# Changing a minibinder against a SUI1 family protein

The starting design is a helical minibinder of 78 residues. It sits against a helix and a neighbouring strand of its target, a translation initiation factor SUI1 family protein from Chloroflexota.

Target sequence: MSNNKTVWSSEEGDLRKKQSASHTKSLPPQQQTIYLHRETSGRNGTPVSLVKNLVLSAEDMKALAKKLKQQCGTGGTIKDGVIEIQGEHRQKIAEILMKLGYKVKIAGG

Starting binder: DLARFFIRGFREEGMERFQREFEEFARREGIDEELEDEYFQRLLMVLLEEKDEERIARLLERILSRLFRDAERRRRAQ

Co-folded model of the target and the binder:
């Protein structure tokens, strides 16, 4: 019963080496101030909400992006350490982040 | 009343207007950046989470009163 982790132990080993080799560790949310930007995308000027200044591991960044996409009900991606969420959702993203413990600001910087 | 002023700005243009108004208020009152950042987050959380204006006003009033006390304490430490 306790030894049904064959697939998990292989992935667990890879995860340990990944985490051990990575210098990017997630800061606690309360120690990060996240900047929310709005940009227009494409020729039609579609709004995109940008989530900048994250200090998260790759795993935590992907989890956060998934949560934001799900709760905003839209698509998005991660580009150069910035989470991009389709649409104007900065206020909802702020609410989600603050409930997770992050500080937030609207920024041009 | 200061709390109602911030509530109105938030309702009209959301967190962007509230942020601008609070930053100007802090500058005018000589509130240092560390206190400004801390209290901005506290006030914003109330504005985002609470729906009842009367409750928002009461919570903001308490938070703003604490801000003034903390700011005074810092000025006395100079």
């Amino acid at each position: 019963m306790s030894n049904n982790k064959t697939v998990w132990s292989s992935e667990e080993g890879d995860l340990r080496k990944k985490q051990s080799a990575s210098h990017t560790k997630s800061l606690p949310p309360q120690q990060q101030t996240i900047y929310l930007h709005r940009e227009t995308s494409g020729r039609n000027g579609t709004p995109v909400s940008l989530v900048k200044n994250l200090v998260l591991s790759a795993e935590d960044m992907k989890a956060l992006a998934k949560k934001l996409k799900q709760q905003c009900g839209t698509g998005g991606t991660i580009k150069d350490g910035v989470i991009e969420i389709q649409g104007e959702h900065r206020q909802k993203i702020a609410e989600i982040l603050m409930k997770l413990g992050y500080k937030v600001k609207i920024a041009g910087g | 009343d200061l709390a109602r002023f911030f509530i109105r700005g938030f309702r009209e243009e959301g967190m962007e207007r509230f942020q601008r108004e609070f930053e100007e208020f802090a500058r005018r009152e000589g509130i240092d950046e560390e206190l400004e950042d801390e209290y901005f987050q506290r006030l914003l959380m109330v504005l985002l989470e609470e729906k009842d204006e009367e409750r928002i006003a009461r919570l903001l009033e308490r938070i703003l009163s604490r801000l003034f006390r903390d700011a005074e304490r810092r000025r006395r430490a100079q």

The binder's Phe10, Met15, Leu44, Met45 and Leu48 cover the target helix around Gln91, Ala94 and Met98. Its Gln19 and Gln41 hydrogen-bond to the backbone of the target strand, while its Glu16 and Asp37 form salt bridges with target Arg90 and Lys105, respectively.

All structures and outcomes here come from computation, not from experiment. Each design is made from, and compared with, the current lead, which at first is the starting design.

## F10W

Phe10, in the binder's first helix, rests against target Gln91. What does the larger ring of tryptophan do here?

Result: Predicted binding is about the same, and the current lead stays. Trp10 still meets Gln91. Binder Met15 gains contact with target Val104 and Lys105, while Glu16 loses target Ile106. The site seems to have room for either ring.

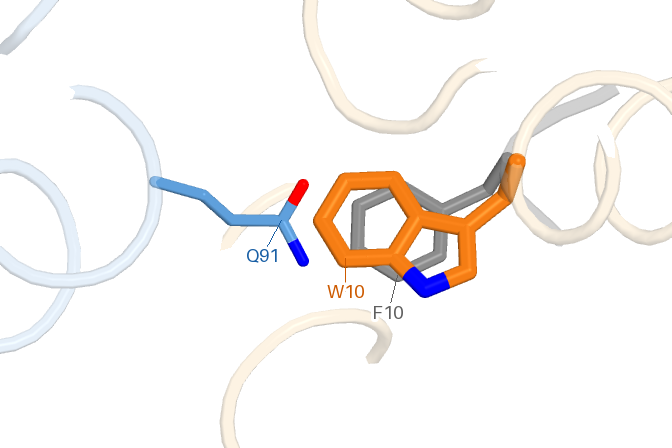
F10W beside target Gln91, with the old side chain in gray, the new one in orange and the target in blue. The close-ups each come from a single predicted structure, whose polar contacts are dashed; the discussion ignores those that don't recur across predictions.

## D37E/Q41I

In the binder's third helix, Asp37 pairs with target Lys105, and Gln41 lies against target Lys103 while hydrogen-bonding to the Val104 backbone. How do a longer acid and a branched hydrocarbon fare?

Result: The pair is predicted to destabilize the complex severely, and no reliable pose emerges. Isoleucine's side chain cannot form the hydrogen bond, a plausible cause, though Glu37 may contribute.

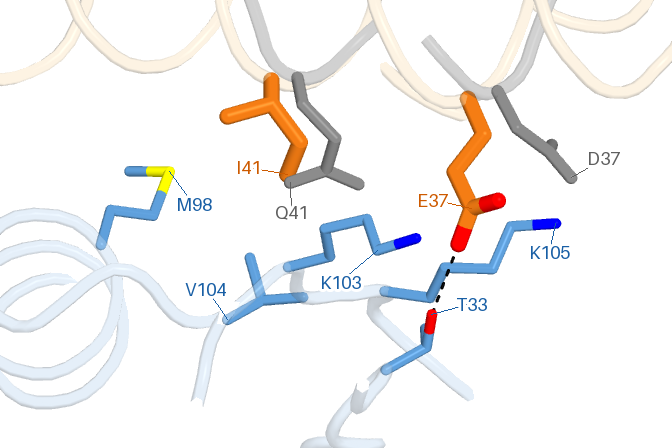
Q41I and D37E with target Thr33, Met98, Lys103, Val104 and Lys105.

## M15Q

Met15, in the binder's second helix, nestles against target Gln91, Ala94 and Ile106, and its backbone hydrogen-bonds to Gln91. Can glutamine, similar in length but polar, take its place?

Result: This design is predicted to bind far worse and cannot be placed with confidence. An amide probably pays too much to shed its water beside the nonpolar Ala94 and Ile106.

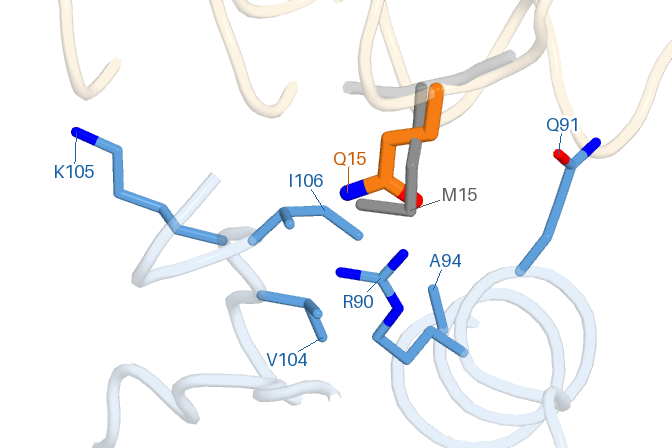
M15Q among target Arg90, Gln91, Ala94 and Ile106.

## F10R

Arginine replaces the binder ring that lies on target Gln91. What follows from a flexible, positively charged side chain?

Result: Predicted binding is much worse. Arg10 only grazes Gln91, and binder Met15 loses its backbone hydrogen bond to that residue. The ring may help hold Gln91 in position for the bond.

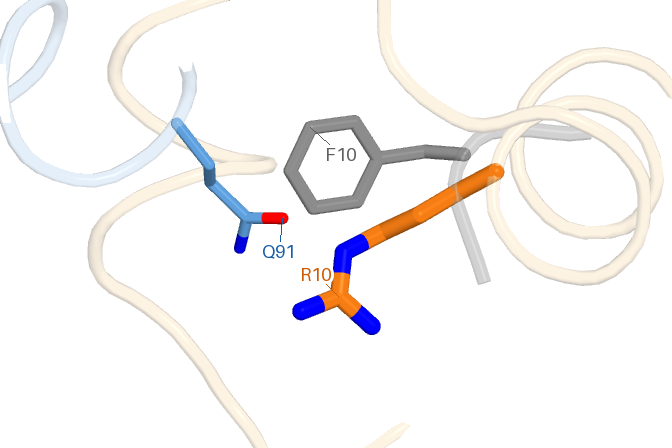
F10R next to target Gln91.

## M15W/F40E

Binder Met15 touches target Gln91, Ala94 and Ile106, and Phe40 leans on target Lys105. What happens with a bulky ring at 15 and an acid at 40?

Result: A large destabilization is predicted, with no dependable pose. Tryptophan may crowd its site, or glutamate may sacrifice useful packing, but the two effects cannot be separated.

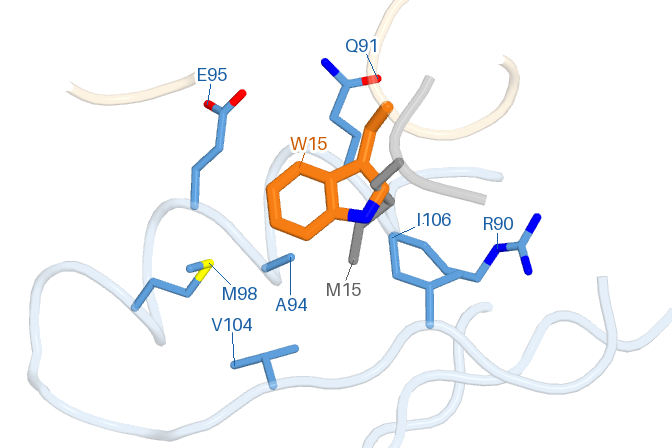
M15W with target residues including Gln91, Ala94, Met98 and Ile106.

## F10H/G14S

Binder Phe10 packs against target Gln91, which Gly14, in the following loop, only brushes. How does the binder respond to histidine and serine here?

Result: It is predicted to bind far worse. Neither new residue keeps steady contact with the target, and the Met15 backbone bond to Gln91 disappears. The smaller, more polar ring may pack poorly, or serine may distort a turn that suits glycine.

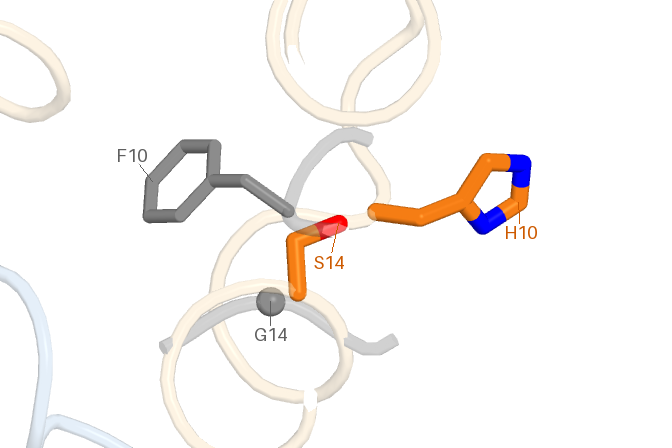
F10H and G14S, with the old binder laid onto the new pose and no target residue near enough to draw.

## M15L/Q41K

Binder Met15 spans target Gln91, Ala94 and Ile106, while Gln41 bonds to the backbone of target Val104. What do leucine and lysine bring?

Result: Together they are predicted to destabilize the complex greatly, leaving the pose uncertain. Lysine would put positive charge near target Lys103 and Lys105, which is a likely problem, although leucine could share the blame.

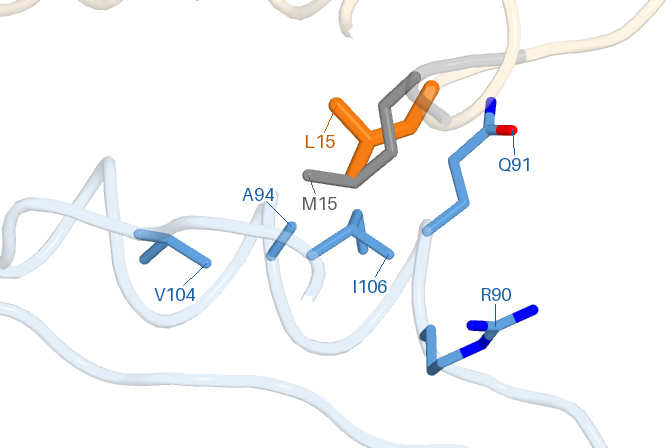
M15L with target Arg90, Gln91, Ala94, Val104 and Ile106.

## Q41F/L44F

Binder Gln41 meets the target strand at Lys103 and Val104, and Leu44 touches target Met98. How does phenylalanine suit both sites?

Result: Much worse binding is predicted, and the binder finds no convincing placement. Loss of the hydrogen-bonding amide and crowding by the rings are both possible causes.

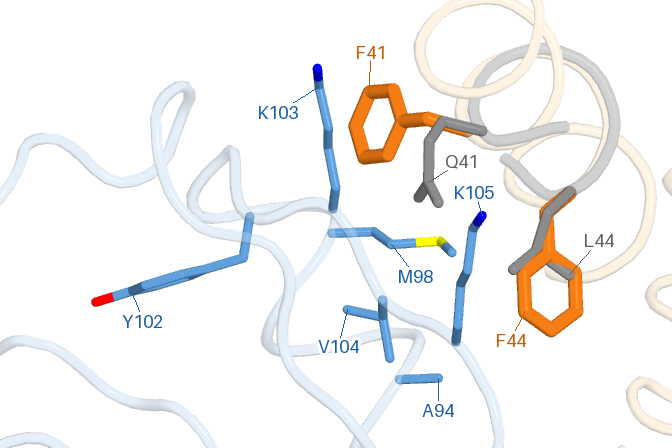
Q41F and L44F near target Ala94, Met98, Lys103 and Val104.

## Q41R/L48K

Binder Gln41 bonds to the target strand, and Leu48 lies across target Gln91, Ala94 and Glu95. What if both become positively charged?

Result: The changes are predicted to destabilize the complex sharply, with no trustworthy pose. Lysine could in principle pair with Glu95, but lost nonpolar packing, or an arginine beside the target's lysines, may outweigh that.

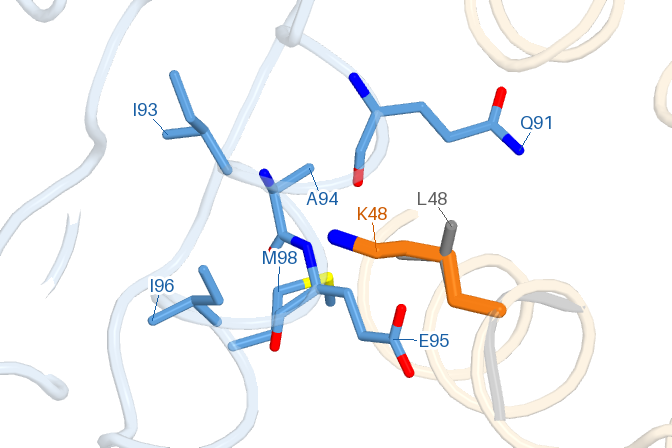
L48K, with the variant laid onto the earlier design's pose, near target Gln91, Ala94, Glu95 and Met98.

## F40I/Q41D

Binder Phe40 and Gln41 lie against target Lys105 and Lys103, respectively. How do isoleucine and aspartate fare along this positive stretch?

Result: The design is predicted to bind far worse, and its pose is unresolved. Despite its complementary charge, aspartate is shorter than glutamine and cannot donate a side-chain hydrogen bond. That may matter, as may the lost ring.

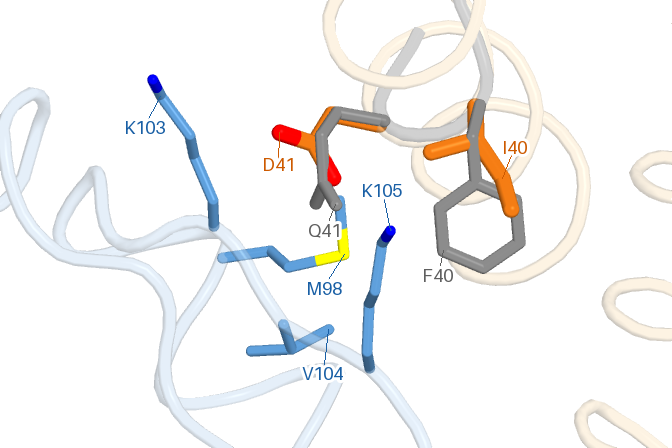
Q41D and F40I, with the variant laid onto the earlier design's pose, beside target Met98, Lys103, Val104 and Lys105.

## M15L/F40Y

Binder Met15 contacts target Gln91, Ala94 and Ile106, and Phe40 contacts target Lys105. What comes of pairing leucine at 15 with tyrosine at 40?

Result: Predicted binding is worse. Tyr40 stays on Lys105, but Leu15 keeps only Ile106 and loses the backbone bond to Gln91. Binder Gln19 also slips off Lys105. The second helix may be seated less well, through either change.

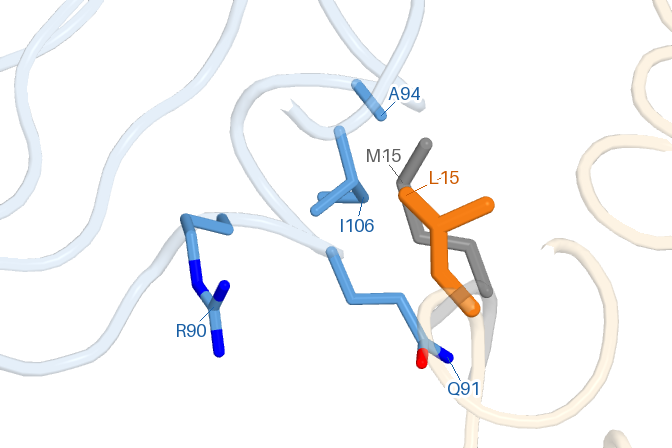
M15L, with the old binder laid onto the new pose, near target Arg90, Gln91, Ala94 and Ile106.

## Q41S

Binder Gln41 packs against target Lys103 and bonds to the Val104 backbone. Can serine, also polar but shorter, do that job?

Result: This change alone is predicted to destabilize the complex strongly. Ser41 hardly reaches target Met98, Lys103 or Val104. Binder Phe10 loses target Gln91, and Met15 loses its bond to Gln91 while gaining contact with target Arg90. Glutamine's reach appears to anchor the wider interface.

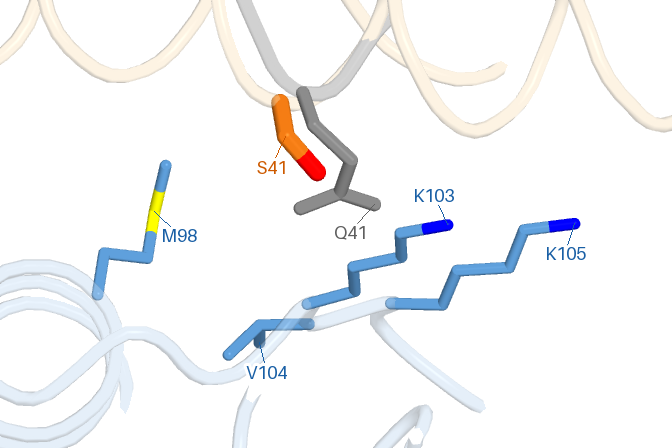
Q41S facing target Met98, Lys103, Val104 and Lys105.

## M15I/L48F

Binder Met15 and Leu48 both touch target Gln91 and Ala94, with the former also on Ile106 and the latter on Glu95. What do isoleucine at 15 and phenylalanine at 48 do?

Result: The design is predicted to bind better and becomes the current lead, carrying both changes forward. Ile15 gives up Ala94 but keeps its other contacts, including the backbone bond. Phe48 retains leucine's contacts and adds target Met98. Broader coverage of the helix may explain the gain, though this design isolates neither change.

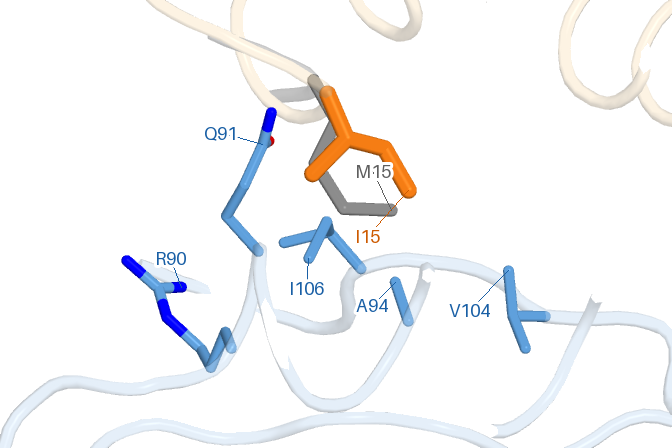
M15I among target Arg90, Gln91, Ala94, Val104 and Ile106.

## E16D

Binder Glu16 forms a salt bridge with target Arg90 and touches Ile106. Does shortening the acid matter?

Result: Predicted stability is essentially unchanged, so Glu16 stays. Asp16 keeps the salt bridge but loses Ile106, which suggests that this bit of packing adds little.

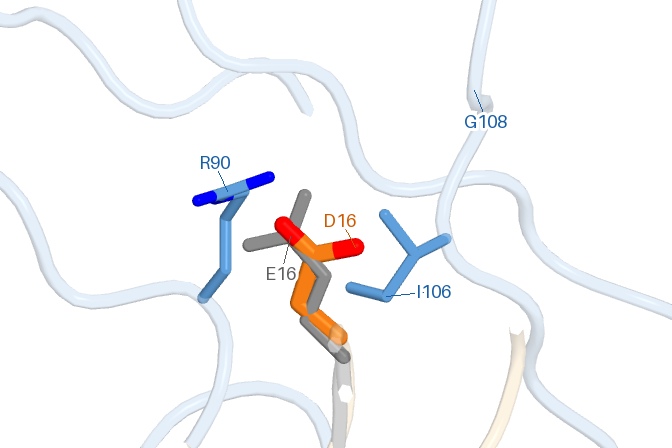
E16D with target Arg90, Ile106 and Gly108.

## I15L/F40L

Binder Ile15 sits against target Gln91 and Ile106, and Phe40 against target Lys105. How does leucine serve at both positions?

Result: The design is predicted to bind about as well as the current lead, which is retained. Both leucines preserve those contacts, and the backbone bond to Gln91 survives. With Phe48 present, these sites seem to accept more than one nonpolar shape.

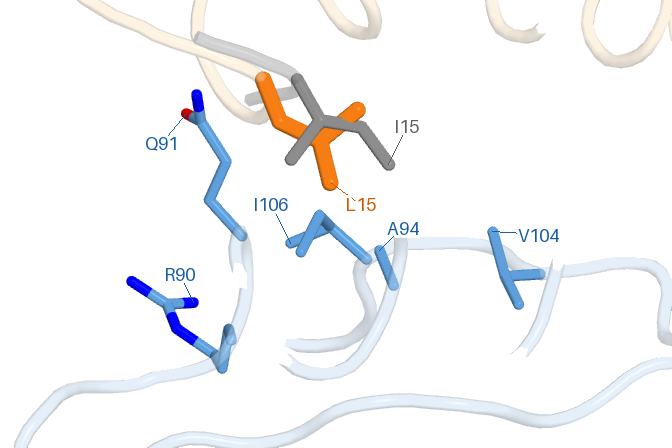
I15L beside target Arg90, Gln91, Ala94, Val104 and Ile106.

## E36A

Glu36, in the binder's third helix, has no lasting contact with the target. What is the effect of trimming it to alanine?

Result: The change is predicted to stabilize the complex, and this design becomes the current lead. Ala36 makes no steady contact either, so contacts do not explain the gain. Alanine may favor the helix or ease repulsion among the binder's nearby acids.

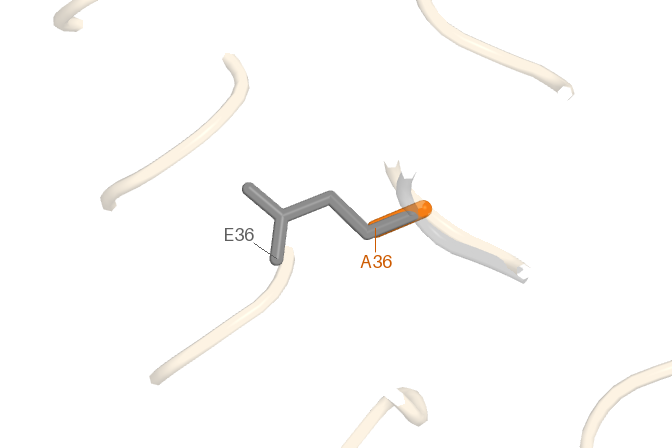
E36A, with no target residue close enough to be drawn.

## F48L

Binder Phe48 covers target Gln91, Ala94, Glu95 and Met98. What happens when leucine returns, with Ile15 and Ala36 still in place?

Result: Far worse binding is predicted, and Phe48 stays. Leu48 only skims those residues. The ring's broad surface therefore seems important in this background, although leucine does pack here in the starting design.

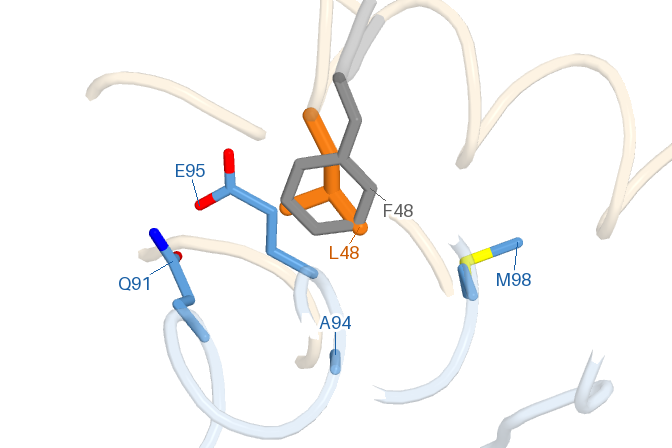
F48L against target Gln91, Ala94, Glu95 and Met98.

## L44W

Binder Leu44 rests on target Met98. How does the much larger tryptophan fare?

Result: It is predicted to destabilize the complex heavily, and no credible pose is found. The ring is probably too bulky for the space between binder and target.

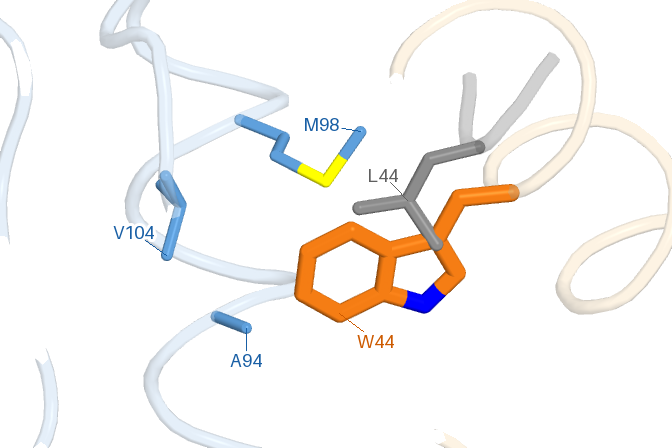
L44W near target Ala94, Met98 and Val104.

## The final design: M15I/E36A/L48F

The best design overall carries M15I/E36A/L48F. It is predicted to bind far better than the starting design, and its interface is modelled with confidence.

Final binder: DLARFFIRGFREEGIERFQREFEEFARREGIDEELADEYFQRLLMVLFEEKDEERIARLLERILSRLFRDAERRRRAQ

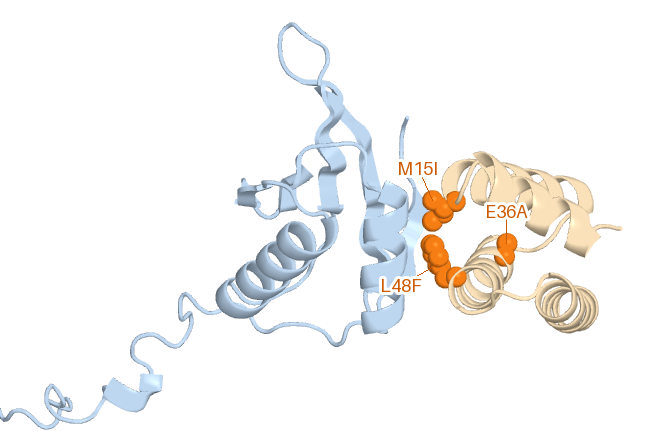
The whole final complex, with the target in pale blue, the binder in pale orange and the side chains that differ from the start as orange spheres.

## What this target wants from a binder

Over the target helix, the predictions favor nonpolar side chains of suitable size. Binder position 48 does best with phenylalanine, which reaches from target Gln91 to Met98, while Leu44 and Met45 also meet Met98. Position 10 takes phenylalanine or tryptophan. Position 15 suits isoleucine or, in some backgrounds, methionine or leucine, with its backbone bonded to target Gln91.

Along the target strand, they favor glutamine at binder position 41, bonded to the Val104 backbone: every design that replaces it is predicted to bind far worse. Binder Gln19 makes a similar bond to target Ile106 but is never varied. Acids complete the final interface, with binder Glu16 pairing with target Arg90, and binder Glu23 and Asp37 with target Lys105. Aspartate also serves at 16, and away from the contacts alanine is preferred to glutamate at 36.

The predictions argue against arginine at binder position 10, glutamine at 15, a short side chain at 41, tryptophan at 44 and a return to leucine at 48 in the final design.